Fitting an antibody to an archaeal lamin tail domain

How does an antibody grip a surface where charged side chains, which need polar partners, lie among greasy and aromatic ones, which favor burial? That is the problem posed by the strands and loops of this site on a lamin tail domain-containing protein from a Candidatus Bathyarchaeota archaeon. All structures here are computer models, and all binding effects are predicted from them rather than measured.

The target sequence, possibly one domain of the protein: MTMNSYRINNPTNVTLNLMNPGSVAVALIAYHVKDSSGDQYANGNWSGPSIAPGAAISINIVIDGTAFTFHAGMYYTVEIVTLHRYFTFTIP

The starting antibody Fv: VH: QVQLQQWGAGLLKPSETLSLTCGVYGESINRHHWSWVRQPPGKRLEWIGEISLFGTTFYHPSLKSRVTISLDMSKNQFSLNLTSVTAADTAVYFCAREFPGNYKPPDPWGQGTLVTVSS VL: DIQMTQSPSFVSASVGDRVTITCRASQGDVQGVAWYQQKPGKAPKLVIYAADKLQSGVPSRFSGSGSGTEFTLTISSLQPEDFATYYCQHHYNTLSFGQGTKLEIK

Numbering is sequential along each chain, and antibody residues are marked VH or VL. Each variant is made from the running best, initially the starting design, and compared with it.

VL Tyr92, in CDR-L3, makes a backbone hydrogen bond to target Arg85. Does Tyr92→Phe reduce affinity for the target?

Result: No, predicted affinity seems steady, and the running best stands. The backbone bond survives, so the hydroxyl appears dispensable.

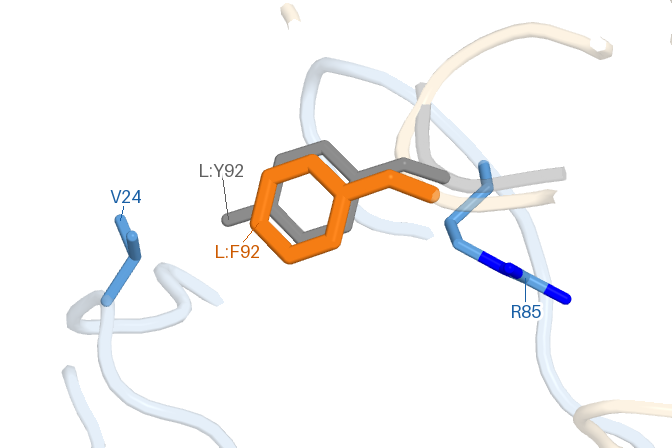
VL Tyr92→Phe near target Val24 and Arg85, with the old side chain gray, the new one orange and target residues blue. The close-ups each come from a single predicted structure, whose polar contacts are dashed; some don't hold up in repeat predictions, and the text doesn't count them.

In CDR-H2, VH Ser52 hydrogen-bonds to target Glu79 and, through backbone, to target Tyr86, which it also lies against. VH Ile51 grazes that tyrosine, while VH Asn30 in CDR-H1 has no stable contact. Would Asn30→Leu, Ile51→Met and Ser52→Phe together tighten or loosen the grip?

Result: Loosen it greatly, by prediction. No reliable binding pose emerges. Crowding at VH 52 is plausible, but the three replacements cannot be separated.

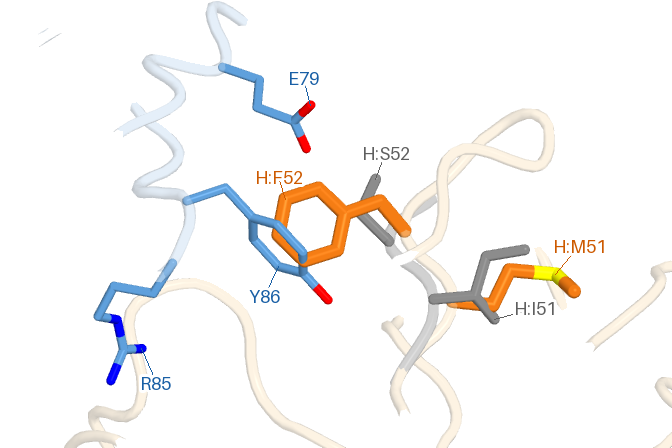
VH Ser52→Phe and Ile51→Met laid onto the earlier pose, near target Glu79, Arg85 and Tyr86.

Is VH Ser52→Tyr alone, at that same contact with target Glu79 and Tyr86, predicted to strengthen or weaken binding?

Result: Predicted to weaken it sharply, again without a trustworthy pose. Tyrosine keeps a hydroxyl but carries it on a long ring, which probably cannot fit where serine sits.

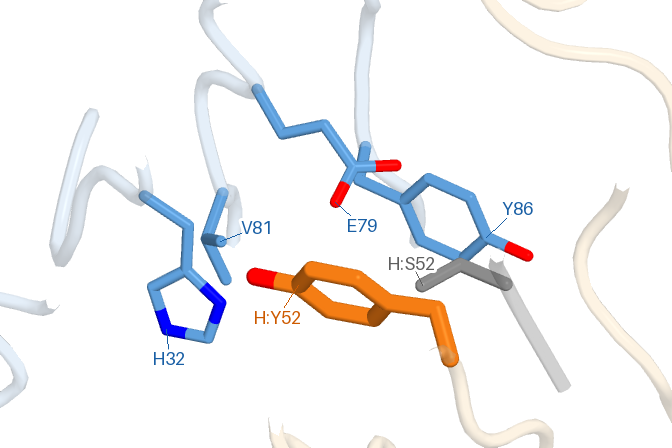
VH Ser52→Tyr with target His32, Glu79, Val81 and Tyr86.

VL Asp29, in CDR-L1, brushes target Pro21. VL His91 rests against target Arg85, beside the backbone bond from VL Tyr92. Which better describes a variant with Asp29→Tyr, His91→Ala and Tyr92→Phe: a stronger binder than the running best, or a weaker one?

Result: A weaker one, as modelled. VL Tyr29 finds no lasting partner, Ala91 hardly reaches the arginine, and Phe92 trades its backbone bond for contact with target Val24. A looser hold on the arginine may be the cost, though no single replacement can be blamed.

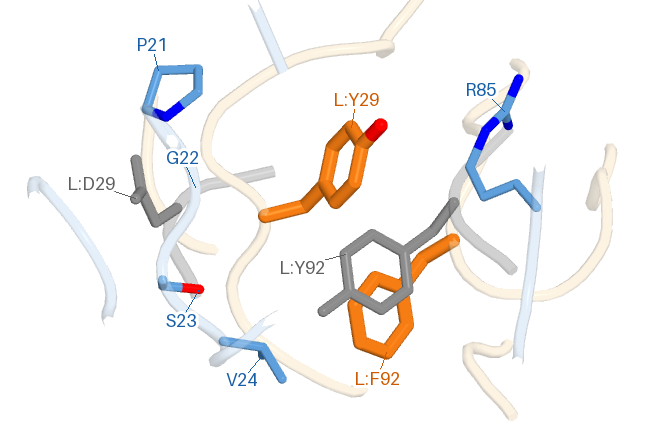
VL Tyr92→Phe and Asp29→Tyr with target Pro21, Gly22, Ser23, Val24 and Arg85.

VH Leu53, in CDR-H2, only skims target Lys34 and Thr88. If we introduce Leu53→Gln, should we expect the binder to improve?

Result: Yes, improvement is expected, and this becomes the running best. The glutamine lies along target Lys34 and hydrogen-bonds to it, while VH Asn30 gains a backbone bond to the same residue. An amide suits lysine's charged tip, which may help in this setting.

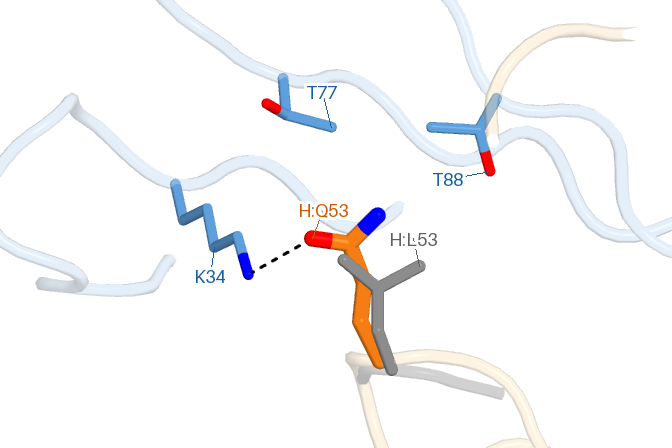
VH Leu53→Gln with target Lys34, Thr77 and Thr88.

VL Asn93, in CDR-L3, now makes only glancing contact with target His84 and Arg85. Does Asn93→Leu reduce affinity?

Result: No, predicted affinity seems to increase, and the replacement is carried forward. The leucine settles against target Val26 and Phe87, and burying these greasy surfaces likely explains the gain. VL Tyr92 also picks up contact with target Met1, including a hydrogen bond to its backbone, and VH His33 meets target Thr88.

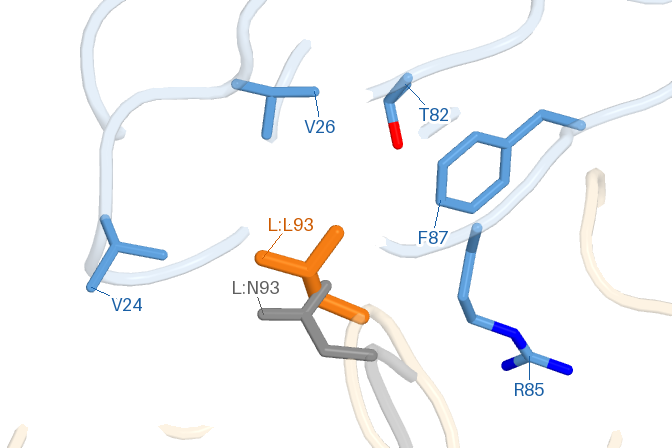
VL Asn93→Leu with target Val24, Val26, Thr82, Arg85 and Phe87.

VH Phe54, in CDR-H2, nestles among target His32, Val33, Lys34, Gln40, Thr77 and Glu79, and VH Asn30 has its backbone bond to that lysine. VL Tyr92 touches target Met1, Asn20, Pro21, Gly22, Arg85 and Phe87. Would VH Asn30→Ala, VH Phe54→Leu and VL Tyr92→Phe tighten or loosen the grip?

Result: Loosen it severely, in the prediction, with no dependable pose. Losing the broad ring at VH 54 is a reasonable suspect, but this variant does not isolate it.

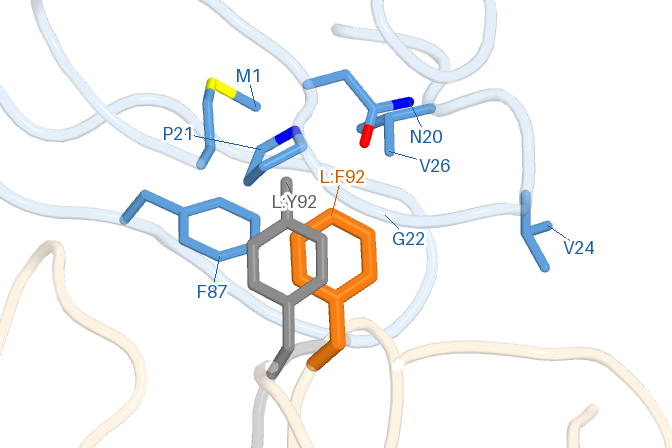
VL Tyr92→Phe with target Met1, Asn20, Pro21, Gly22, Val24, Val26 and Phe87.

VH Glu50, in CDR-H2, forms a salt bridge with target Arg85 and touches target Tyr86. VH Asn30 still bonds to target Lys34, and VH Ser52 to target Glu79 and Tyr86. Is the combination of Asn30→Trp, Glu50→Phe and Ser52→Tyr predicted to strengthen or weaken binding?

Result: Predicted to weaken it drastically, leaving no convincing pose. Ser52→Tyr did as much alone, so we learn little about the other two, although phenylalanine cannot form a salt bridge.

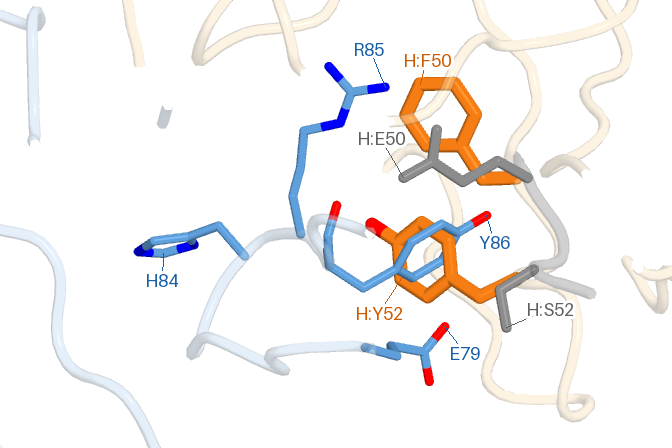
VH Ser52→Tyr and Glu50→Phe laid onto the earlier pose, near target Glu79, His84, Arg85 and Tyr86.

VH His33, in CDR-H1, contacts target Tyr86 and hydrogen-bonds to target Thr88. VH Pro100, in CDR-H3, now has no steady partner, and VL Asp29 skirts target Pro21, Gly22 and Ser23. Do His33→Asn, Pro100→Glu and Asp29→Tyr make a stronger binder than the running best, or a weaker one?

Result: A stronger predicted binder, and all three are carried forward. VH Asn33 keeps the tyrosine contact and the threonine bond, VH Glu100 hydrogen-bonds to target Thr90, and VL Tyr29 makes no stable contact. VH Glu50 and Glu98 gain hydrogen bonds to target Tyr86, while VL Tyr92 loses its bond to target Met1. The richer polar network may be responsible, but the credit belongs to the set.

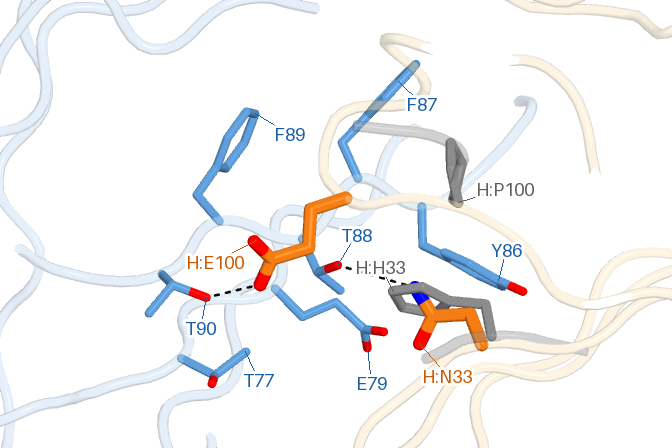
VH His33→Asn and Pro100→Glu with target Thr77, Glu79, Tyr86, Phe87, Thr88, Phe89 and Thr90.

VH Phe58, in CDR-H2, covers target Val81, Leu83, His84, Arg85 and Tyr86. Should we expect Phe58→Trp to improve the binder?

Result: No, expect a steep decline. Tryptophan hydrogen-bonds to the backbone of target His84 but leaves target Val81 and Leu83. VH Thr56 also loses that valine, and VH Glu98 its bond to target Tyr86. The larger ring seems to disturb a close fit.

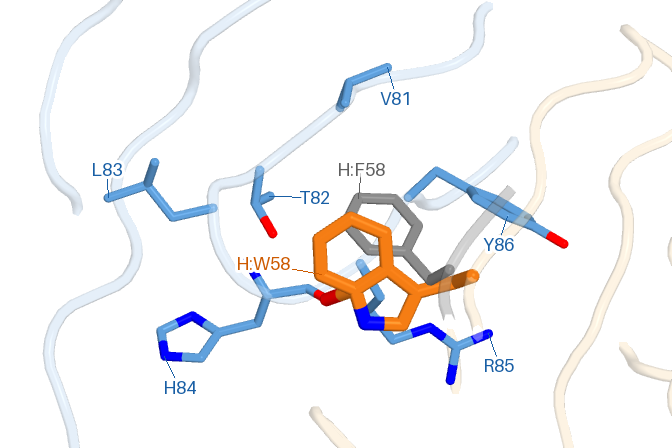
VH Phe58→Trp with target Val81, Thr82, Leu83, His84, Arg85 and Tyr86.

Does VH Phe58→Asn, which puts a small amide over the same patch, reduce affinity?

Result: Yes, predicted affinity seems to decrease, though less than with tryptophan. Asparagine reaches only target Arg85 and Tyr86, and that tyrosine loses its contact with VH Asn33 and its bonds to VH Glu50 and Glu98. The patch apparently wants a nonpolar ring of phenylalanine's size.

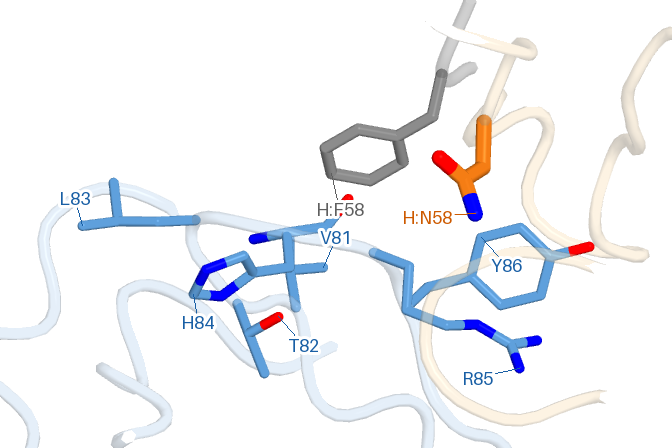
VH Phe58→Asn with target Val81, Thr82, Leu83, His84, Arg85 and Tyr86.

VL Tyr92 now lies against target Met1, Pro21, Gly22 and Phe87, hydrogen-bonds to target Asn20 and keeps its backbone bond to target Arg85. In these surroundings, would Tyr92→Phe tighten or loosen the grip?

Result: Likely neither, by prediction, so tyrosine stays. Phenylalanine gives up the bond to target Asn20 but still touches it, keeps the other contacts and adds target Val26. Ring and backbone seem to do the work.

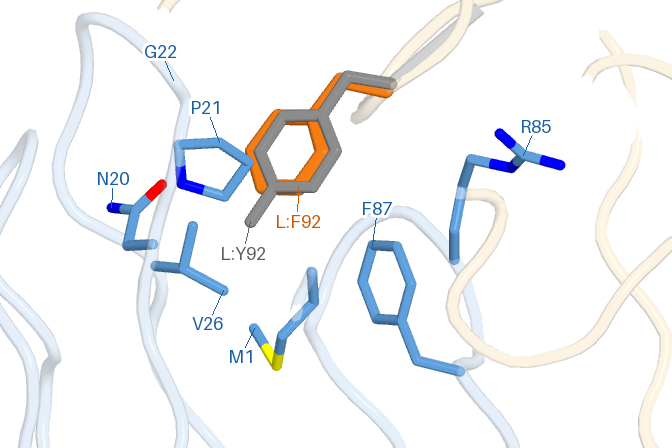
VL Tyr92→Phe with target Met1, Asn20, Pro21, Gly22, Val26, Arg85 and Phe87.

VL Val30, in CDR-L1, has no regular contact, VL His91 now just grazes target Arg85, and VL Tyr92 sits as before. Are Val30→Glu, His91→Ala and Tyr92→Phe together predicted to strengthen or weaken binding?

Result: Neither; predicted binding stays about the same, and none is kept. VL Glu30 meets target Pro21 and forms a backbone-to-backbone bond with it, while VL Ala91 and Phe92 both make backbone bonds to target Arg85. The new contacts bring no evident gain, but histidine appears unnecessary in this combination.

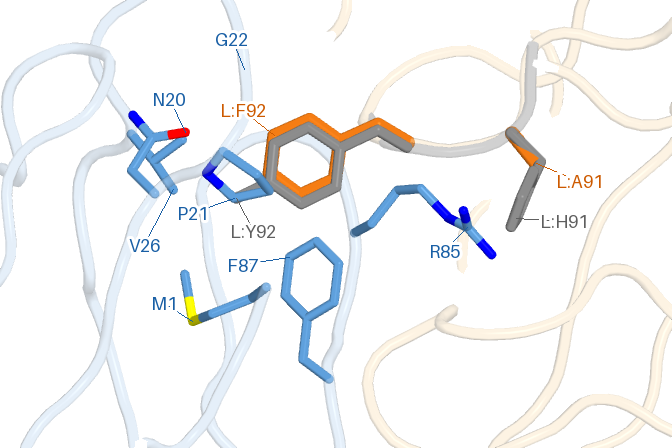
VL Tyr92→Phe and His91→Ala with target Met1, Asn20, Pro21, Gly22, Val26, Arg85 and Phe87.

VH Ser52 still bonds to target Glu79 and Tyr86. Is the Ser52→Ile variant a stronger binder than the running best, or a weaker one?

Result: A much weaker one, as computed. Isoleucine touches both residues but bonds to neither. VH Asn33 switches its hydrogen bonding from target Thr88 to those two, and VH Glu50 and Ile51 lose their bonds to the tyrosine. Added bulk and a missing hydroxyl beside a carboxylate probably both hurt.

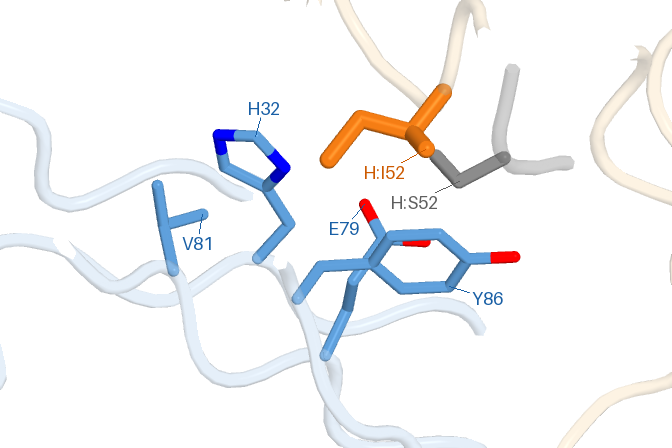
VH Ser52→Ile with target His32, Glu79, Val81 and Tyr86.

VH Asn33 leans on target Tyr86 and hydrogen-bonds to target Thr88. If we introduce Asn33→Val, should we expect improvement?

Result: No, expect a large decline. Valine still touches the tyrosine but cannot bond to the threonine, and VH Glu98 loses its bond to the tyrosine. Polarity seems to matter here.

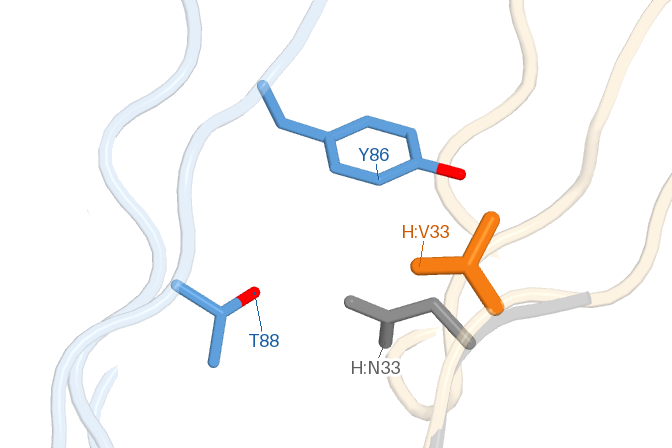
VH Asn33→Val with target Tyr86 and Thr88.

VL Leu93 sits against target Val26 and Phe87. Does Leu93→Phe reduce affinity?

Result: No, predicted affinity seems steady, and leucine remains. Phenylalanine covers the same pair, although VH Glu50 loses its bond to target Tyr86. Either hydrophobic shape appears adequate.

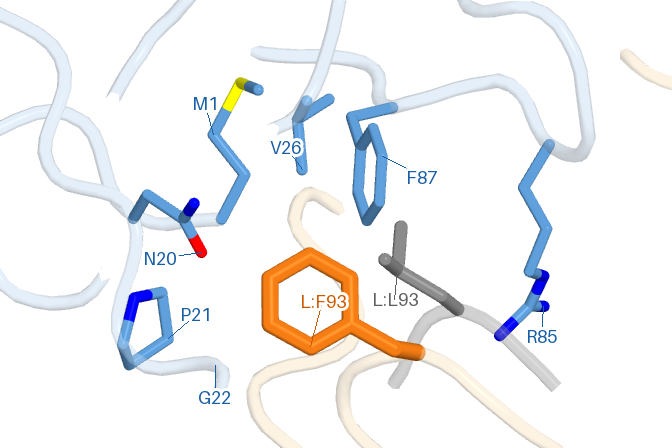
VL Leu93→Phe with target Met1, Asn20, Pro21, Gly22, Val26, Arg85 and Phe87.

Would VH Asn33→Leu, at the contact with target Tyr86 and Thr88, tighten or loosen the grip?

Result: It is predicted to loosen it greatly, and no credible pose is found. Leucine resembles asparagine in shape but, like valine, lacks the polar atoms that asparagine and histidine offer the threonine, which is the likely trouble.

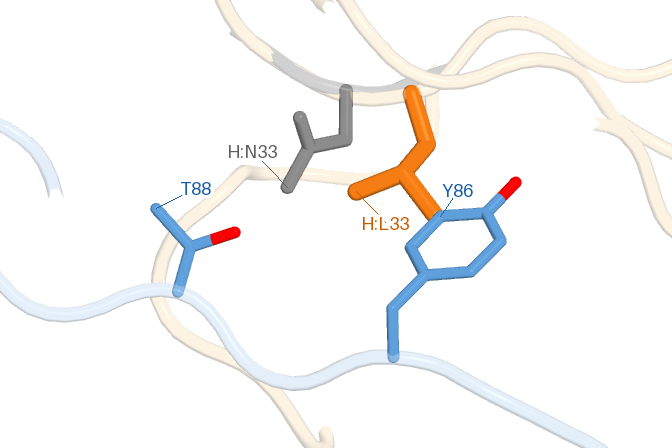
VH Asn33→Leu with target Tyr86 and Thr88.

VH Gln53 lies along target Lys34 and hydrogen-bonds to it. Is Gln53→Leu, which restores the starting residue, predicted to strengthen or weaken binding?

Result: Neither; predicted binding stays about the same, and glutamine is retained. Leucine makes a backbone bond to the lysine and contacts target Thr77 and Thr88, while VH Asn30 loses its bond. This packing may compensate, so glutamine's earlier advantage seems to depend on context.

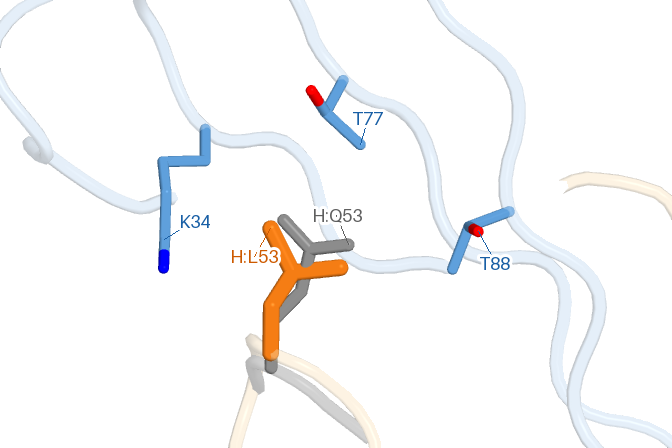
VH Gln53→Leu with target Lys34, Thr77 and Thr88.

The best design overall carries VH His33→Asn, Leu53→Gln and Pro100→Glu, with VL Asp29→Tyr and Asn93→Leu. Its interface is modelled with confidence, and its predicted binding is far stronger than the starting design's.

Its sequence: VH: QVQLQQWGAGLLKPSETLSLTCGVYGESINRHNWSWVRQPPGKRLEWIGEISQFGTTFYHPSLKSRVTISLDMSKNQFSLNLTSVTAADTAVYFCAREFEGNYKPPDPWGQGTLVTVSS VL: DIQMTQSPSFVSASVGDRVTITCRASQGYVQGVAWYQQKPGKAPKLVIYAADKLQSGVPSRFSGSGSGTEFTLTISSLQPEDFATYYCQHHYLTLSFGQGTKLEIK

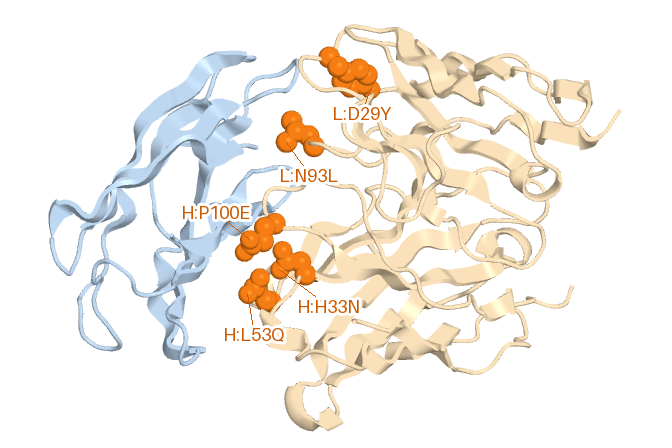
The whole final complex, with the target pale blue, the binder pale orange and side chains that differ from the start as orange spheres.

The predictions favor a close, largely polar fit around target Glu79, Arg85, Tyr86 and Thr88. That means a small serine at VH 52, a hydrogen-bonding side chain such as asparagine at VH 33, and phenylalanine at VH 58 to cover target Val81 and Leu83. The best model also has VH Glu50 and Glu98 pairing with the arginine and tyrosine, VH Glu100 reaching target Thr90, and VH Phe54 packed near target His32, though none of these was tested alone.

Around target Val26 and Phe87, the predictions favor leucine or phenylalanine at VL 93, beside either tyrosine or phenylalanine at VL 92. VH 53 accepts glutamine or leucine in the final setting. They argue against bulk at VH 52, purely hydrocarbon side chains at VH 33, and either a larger ring or a small amide at VH 58.